# Designing a minibinder against a DUF3575 protein from Prevotellamassilia

The site on this DUF3575 domain-containing protein from Prevotellamassilia posed the problem of covering a broad, greasy surface with polar edges. Aromatic and aliphatic side chains made up much of it, while its bordering loops exposed backbone groups and arginines. The 92-residue starting binder met it with two helices joined by a long acidic loop. All structures and binding effects described here were predicted by computation, and none was measured.

Target sequence: MKNILRGCLVAATLWMGACLPSSAQRVSLKTNALYWLAGTPNLGAEFRLSRHVTLDLEGAFNKYHVSSFQTRMISFSPEVRHWFSRRPGTGHFVGGTSLISNYRFTLSGTTHNGDAFGVGPVYGYSLPLGRHWNMEASVGAGLVYYREKKYGTSEMVPEDVNHKGFTLAPLKIGLSFVYVIK

Starting binder: ELETLKQMYKQSKITSILADIFLISMLEDIFYDDDDDDDDDWDDDDYEGGSGDDRNIKIIILIIVFVILKAVNQYKQYFILYLMEKEKKKQQ

In silico complex, binder last:
Amino acid sequence: MKNILRGCLVAATLWMGACLPSSAQRVSLKTNALYWLAGTPNLGAEFRLSRHVTLDLEGAFNKYHVSSFQTRMISFSPEVRHWFSRRPGTGHFVGGTSLISNYRFTLSGTTHNGDAFGVGPVYGYSLPLGRHWNMEASVGAGLVYYREKKYGTSEMVPEDVNHKGFTLAPLKIGLSFVYVIK
Amino acid sequence: ELETLKQMYKQSKITSILADIFLISMLEDIFYDDDDDDDDDWDDDDYEGGSGDDRNIKIIILIIVFVILKAVNQYKQYFILYLMEKEKKKQQ
Repeated sequence: MKNILRGCLVAATLWMGACLPSSAQRVSLKTNALYWLAGTPNLGAEFRLSRHVTLDLEGAFNKYHVSSFQTRMISFSPEVRHWFSRRPGTGHFVGGTSLISNYRFTLSGTTHNGDAFGVGPVYGYSLPLGRHWNMEASVGAGLVYYREKKYGTSEMVPEDVNHKGFTLAPLKIGLSFVYVIK
Repeated sequence: ELETLKQMYKQSKITSILADIFLISMLEDIFYDDDDDDDDDWDDDDYEGGSGDDRNIKIIILIIVFVILKAVNQYKQYFILYLMEKEKKKQQ
């Protein structure tokens, strides 16, 4: 479990390092307002890879705790985008998105602790507001593979995954505010 | 539980404050944007037409988006307060 989280952090660090050459001066920071409304703080960065292609890296986290109910979720969503306009970061884009998530929640004495991995297409539009701010809307969906340990509060934690499968699901629904760093 | 509801309420308040800060910053960016001084090879796109009509449209879109976001968040806050009051009555 923690090795997957460390893997995500290492991957994000390596990708940011690979995008730090002087040609990577066009970096954007973003946050998805819909996730904030759903109680999920999030932050992302978008890096120009070429004239029409960008790399978007987004992370989200929530944690809620009560005496009988606990939830924790962390996710990382690398995404590659192709922009149809002459400038990356404005107008329409399509791409492939992915989702790597680790979750744990306890409900009614049953704990679900596991991981989910997803890939699928994404489409969006970015409206430039001014020199720095863009407003972006996006949707994406695809195939999600999940693996979890399911056990009762009074039971021993299983050593192995005991529930897994595939499902089709939305991967991204976003209304993001993007700040372009120059 | 009541503690969870309190945490949700605090998060919603933080969200509202951040939304206000973002709105002010975006409005400032719209009003301050005189020129496109980017020297990339993407000049004279739709960004060059910084007419009064383009600015007004951007402001209208931004206001509509934030009114909707603030309204949804305010409804969420009222609903959380209702649930907290209901939980307090169960403890009586």

1. Asp29Asn was far inferior to the starting design by the score and was dropped. In the binder's first helix, Asp29 had hydrogen-bonded to the backbone of target Arg131, His132 and Trp133. Asparagine stayed against this loop but made none of those bonds. A carboxylate can accept hydrogen bonds from several backbone NH groups at once, which the neutral amide probably could not match.

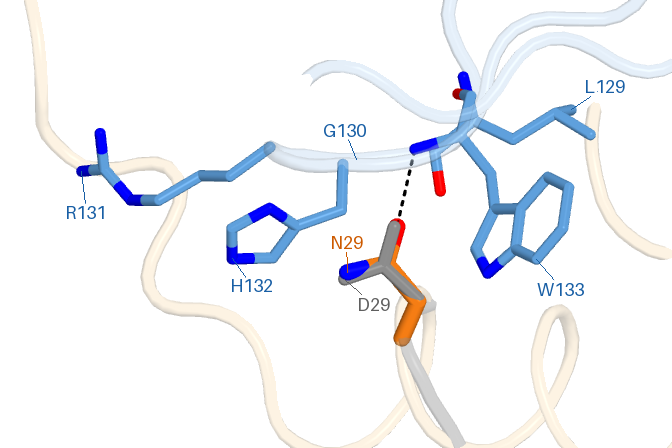
Asp29Asn beside target residues Leu129 to Trp133, with the old side chain gray, the new one orange and the target blue. Dashes in these pictures mark polar contacts in a single prediction; some don't hold up in repeat predictions, and the text doesn't count them.

2. Gln11Phe was superior by the score and gave the new working design. Glutamine, early in the first helix, had hydrogen-bonded to the backbone of target Trp36 and touched Gly39. Phenylalanine gave up the bond but lay against Trp36, Gly39 and Pro41. Tryptophan and proline are good partners for a flat ring, and the broader packing apparently outweighed the loss.

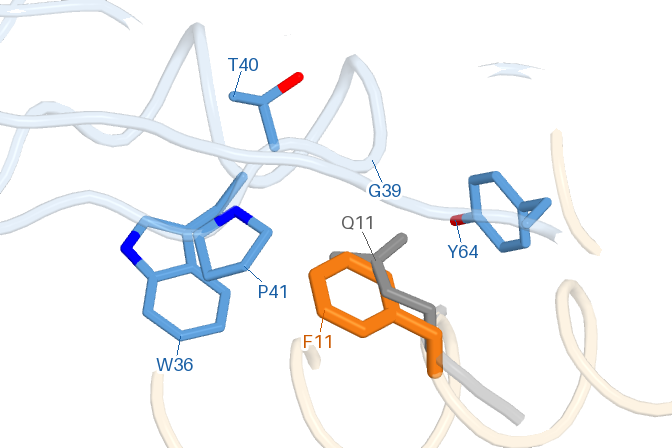
Gln11Phe with target Trp36, Gly39, Thr40, Pro41 and Tyr64.

3. Ala19Phe proved superior by the score and was carried forward. Two helical turns further on, alanine had made no lasting contact, whereas phenylalanine reached target Ala33, Trp36, Leu37 and Phe177. The ring seemed to fill a hydrophobic space that a methyl group had left empty.

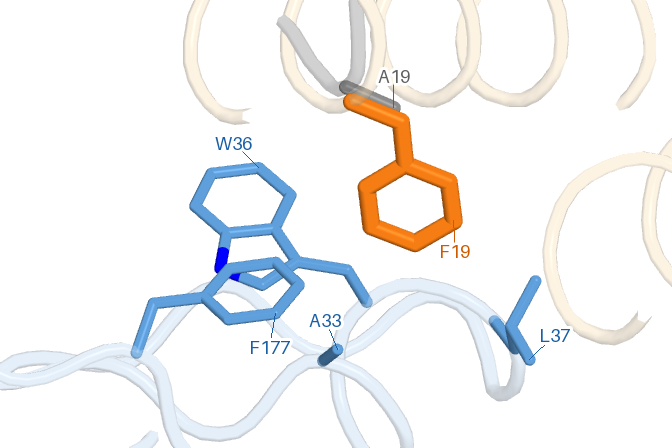
Ala19Phe among target Ala33, Trp36, Leu37 and Phe177.

4. Phe22Met left the score essentially unchanged and was not kept. Methionine met the same target residues as the ring had, Thr31, Trp133 and Phe177, although binder Phe19 lost touch with Phe177. This first-helix position evidently needed no aromatic ring when a flexible nonpolar chain covered the same ground.

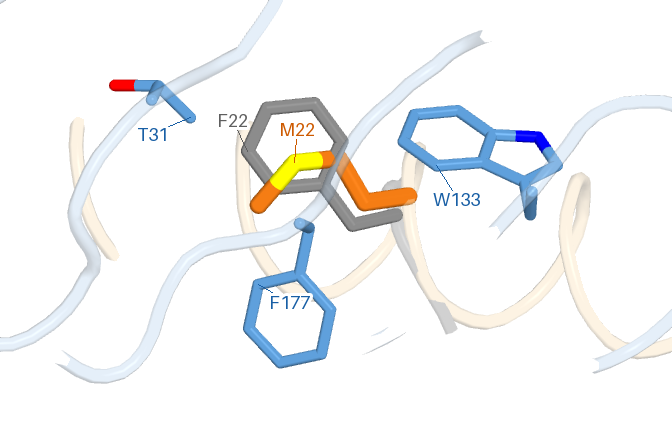
Phe22Met with target Thr31, Trp133 and Phe177.

5. Phe22Met + Asp54Glu + Lys76Ile was superior by the score, and all three entered the working design. Met22 again kept the ring's partners, and position 54, in the second helix, stayed off the target. Further along that helix, Lys76 had hydrogen-bonded to the backbone of target Leu37, and isoleucine packed against that leucine instead. Added hydrophobic contact was a plausible explanation, since Phe22Met alone had been neutral, but no variant isolated Lys76Ile or Asp54Glu.

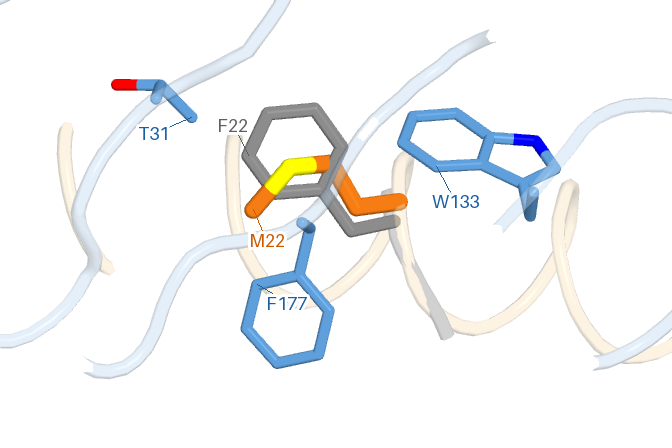
The Phe22Met substitution of this variant, with target Thr31, Trp133 and Phe177.

6. With Asp36Glu the score held level, and the working design stood. This aspartate in the binder's loop had only grazed target Arg131, and the longer glutamate found no stable partner. A salt bridge from binder Asp45 to target Arg86 also vanished, at no evident cost.

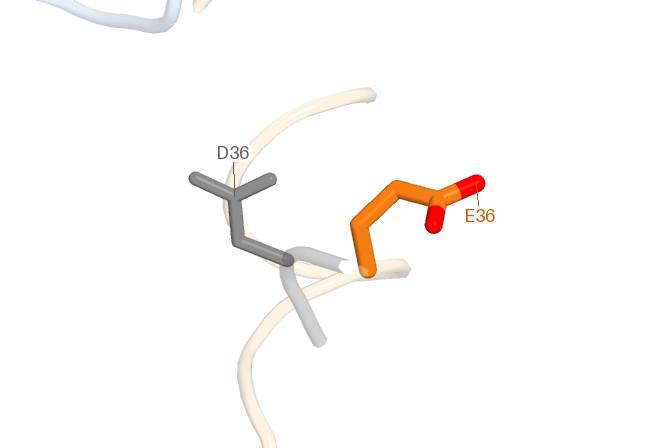
Asp36Glu, with the old binder overlaid on the new pose and no target residue near enough to draw.

7. Asp41Asn also made no appreciable difference to the score and was set aside. Neither side chain at this loop position engaged the target consistently. Elsewhere, binder Tyr32 gained a hydrogen bond to target Arg131 while the Asp45 bridge was lost, suggesting a mobile loop with interchangeable contacts.

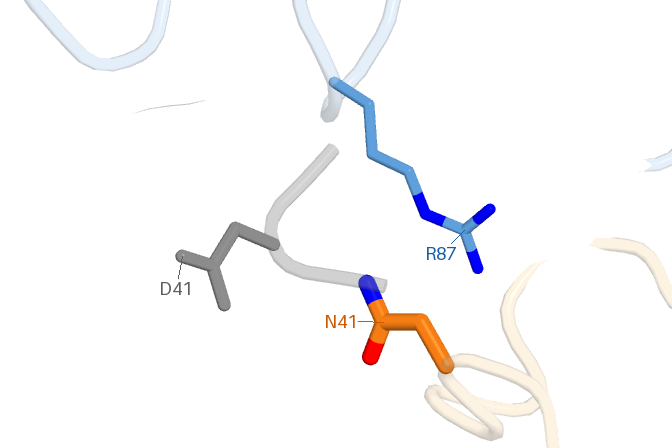
Asp41Asn near target Arg87, with the old binder overlaid on the new pose.

8. Asp53Arg scored on a par with the working design and was not adopted. The position, at the start of the second helix, had no regular target contact before or after, which probably explained why even a charge reversal was tolerated. Once more the Asp45 bridge disappeared without a penalty.

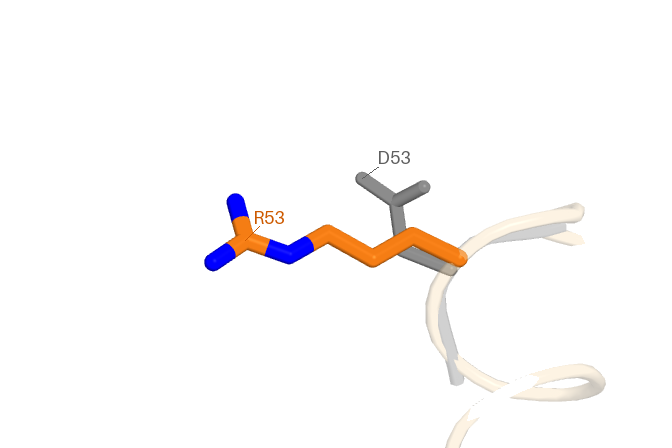
Asp53Arg, with no target residue close enough to show.

9. Phe11Gln + Ile61Gln + Val72Ala was far inferior by the score and was discarded. Of the ring's target partners, Gln11 retained only Pro41. In the second helix, Ile61 had brushed target Leu127 and Met135, and glutamine brushed only Leu127, while Ala72 still touched target Leu37 with a smaller side chain. All three changes removed nonpolar surface. The reversal at position 11 probably contributed, given variant 2, but the shares could not be separated.

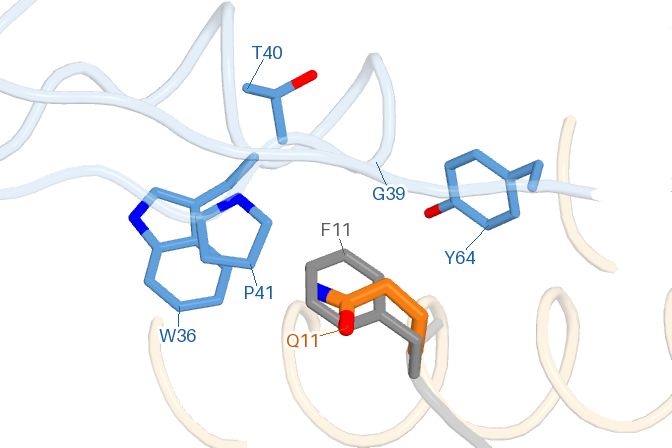
The Phe11Gln substitution with target Trp36, Gly39, Thr40, Pro41 and Tyr64.

10. Val67Asn was neutral by the score, so valine stayed. Although its second-helix neighbors Val65 and Phe66 lay on the target, position 67 made no sustained contact with either side chain. A polar group presumably cost little there because it was outside the interface.

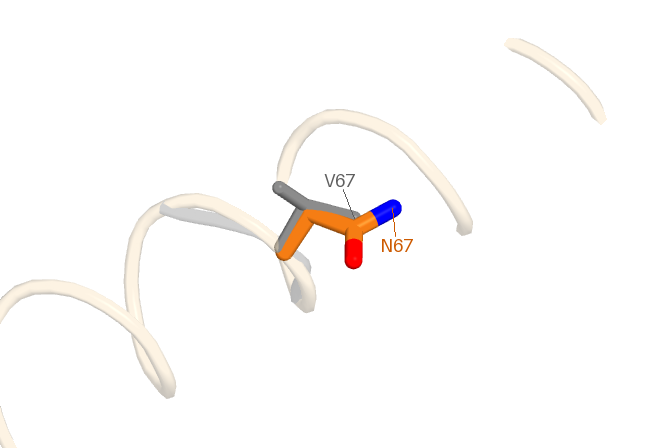
Val67Asn, with no target residue within drawing range.

11. Phe11His roughly matched the working design by the score and did not replace it. Histidine preserved the packing on target Trp36, Gly39 and Pro41 and added a hydrogen bond to the Trp36 backbone. Taken with the glutamine results, this suggested that the flat ring was what mattered, and that it could be polar.

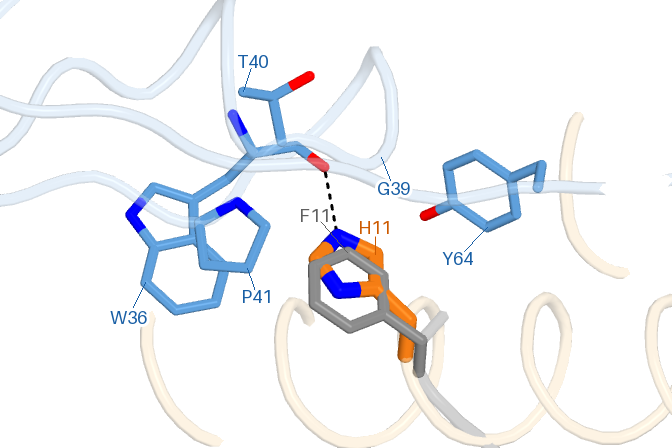
Phe11His with target Trp36, Gly39, Thr40, Pro41 and Tyr64.

12. Asn73Tyr came out far inferior by the score and was rejected. Both side chains, on the second helix, touched target Leu37, so the larger one gained no partner. Contacts shifted along the first helix, where binder Phe11, Leu18 and Phe19 lost target Gly39, Trp36 and Leu37, respectively. Some contacts formed elsewhere, including Phe19 with target Phe177, but the bulky ring may have crowded an already occupied patch.

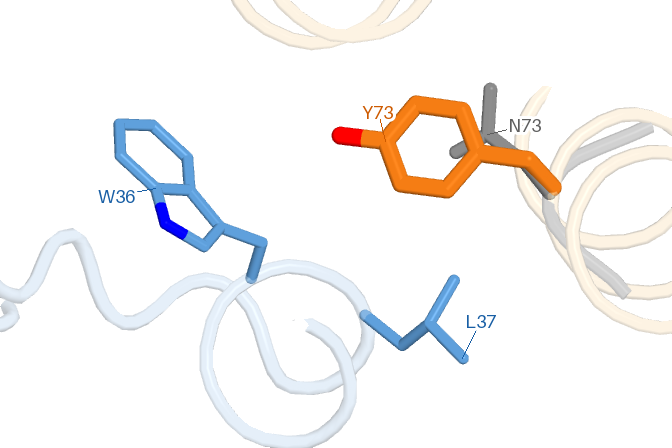
Asn73Tyr beside target Trp36 and Leu37.

13. Phe19Asp + Asp38Pro + Asp40Asn was far inferior by the score and went no further. Asp19 lost all of the ring's packing on target Ala33, Trp36 and Leu37. In the binder's loop, Pro38 removed a salt bridge to target Arg131, and position 40 remained out of contact. Placing a charge at the hydrophobic patch was the likeliest cause, in keeping with variant 3, though the loop substitutions could have contributed.

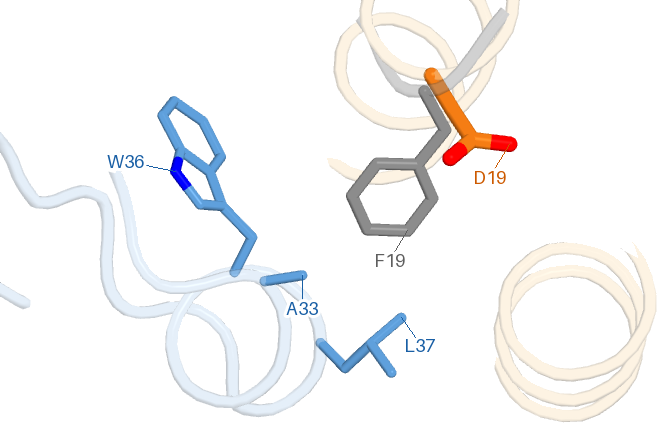
The Phe19Asp substitution with target Ala33, Trp36 and Leu37.

14. By the score, Met8Gln + Leu18Phe + Ile61Asp was inferior, and it was not retained. In the first helix, Gln8 kept target Tyr64 but traded methionine's packing on Val66 for a hydrogen bond to the His65 backbone. Phe18 added target Thr31 to the existing Trp36 contact. Asp61 lost isoleucine's light touch on target Leu127 and Met135. The two polar replacements may have cost more than the ring returned, but none of the three was tested alone.

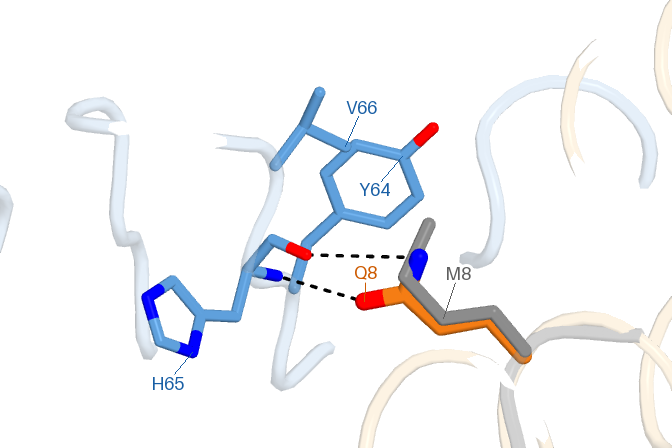
The Met8Gln substitution with target Tyr64, His65 and Val66.

15. Met26Tyr + Asp29Asn + Asp36Met was inferior by the score, leaving the working design in place. Tyr26, in the first helix, kept target Leu129, Trp133 and Phe177, added Asn134 and Met135, and hydrogen-bonded to the backbone of Asn134 and Val178. Asn29 bonded to the backbone of target Leu129 and His132 but no longer to Arg131 or Trp133. Met36 had no partner, and binder Ser25 lost its hydrogen bond to target Trp133. Losing the carboxylate at position 29 was the natural suspect after variant 1, so the tyrosine's own value remained unknown.

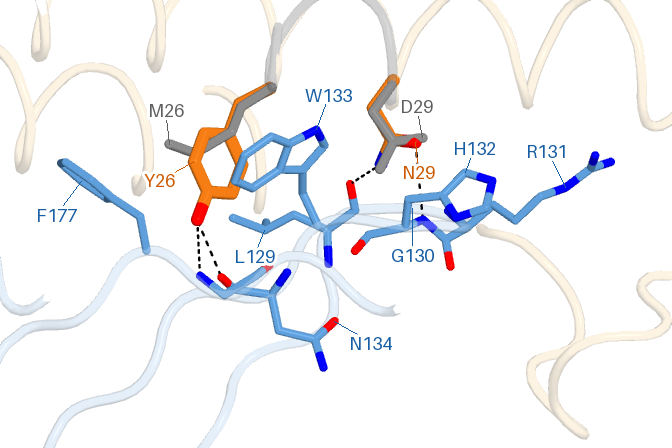
Asp29Asn and Met26Tyr with target Leu129 to Asn134, Phe177 and Val178.

16. Ile30Phe brought no real change in the score and was left out. Late in the first helix, both side chains rested on target Leu129, but with the ring present, binder Met26 and Lys58 lost that leucine. The extra bulk appeared to redistribute contact without adding any.

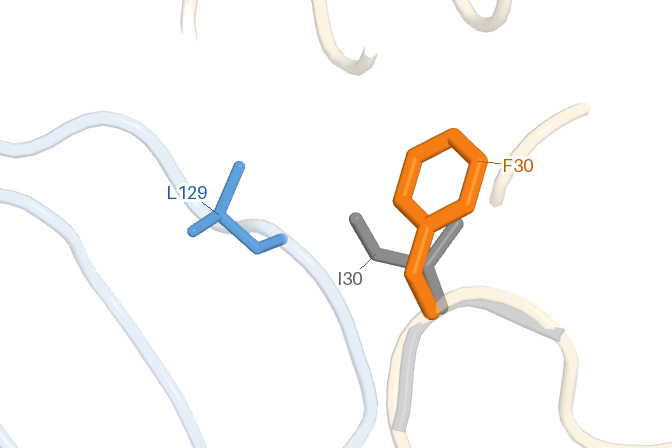
Ile30Phe against target Leu129.

The best design overall was variant 5, carrying Gln11Phe + Ala19Phe + Phe22Met + Asp54Glu + Lys76Ile. It was far superior to the start by the score, and its interface was predicted with confidence.

Final binder: ELETLKQMYKFSKITSILFDIMLISMLEDIFYDDDDDDDDDWDDDDYEGGSGDERNIKIIILIIVFVILKAVNQYIQYFILYLMEKEKKKQQ

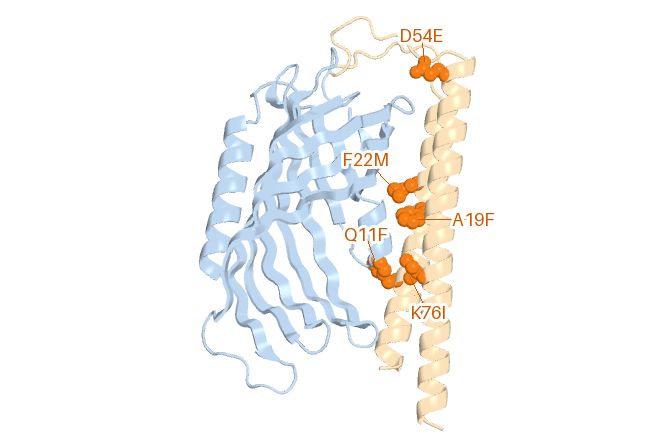
The final complex, with the target pale blue, the binder pale orange and the side chains that differ from the start as orange spheres.

The predictions favored a hydrophobic face with a precise polar anchor. On the binder's first helix, that meant phenylalanine or histidine at position 11 against target Trp36 and Pro41, phenylalanine at 19 over target Ala33, Trp36 and Leu37, and methionine or phenylalanine at 22 against target Trp133 and Phe177. The anchor was binder Asp29, bonded to the target backbone from Arg131 to Trp133. On the second helix, Val65, Phe66 and Leu69 covered the target's hydrophobic strands, while Val72, Asn73 and Ile76 gathered around target Leu37, although most of these were never varied singly.

The predictions argued against an amide at binder position 29 and a bulky ring at 73. Less certainly, since the evidence came from combined substitutions, they disfavored polar replacements at 8, 19 and 61. Single changes at loop positions 36 and 41, or off the interface at 53 and 67, did little for predicted binding.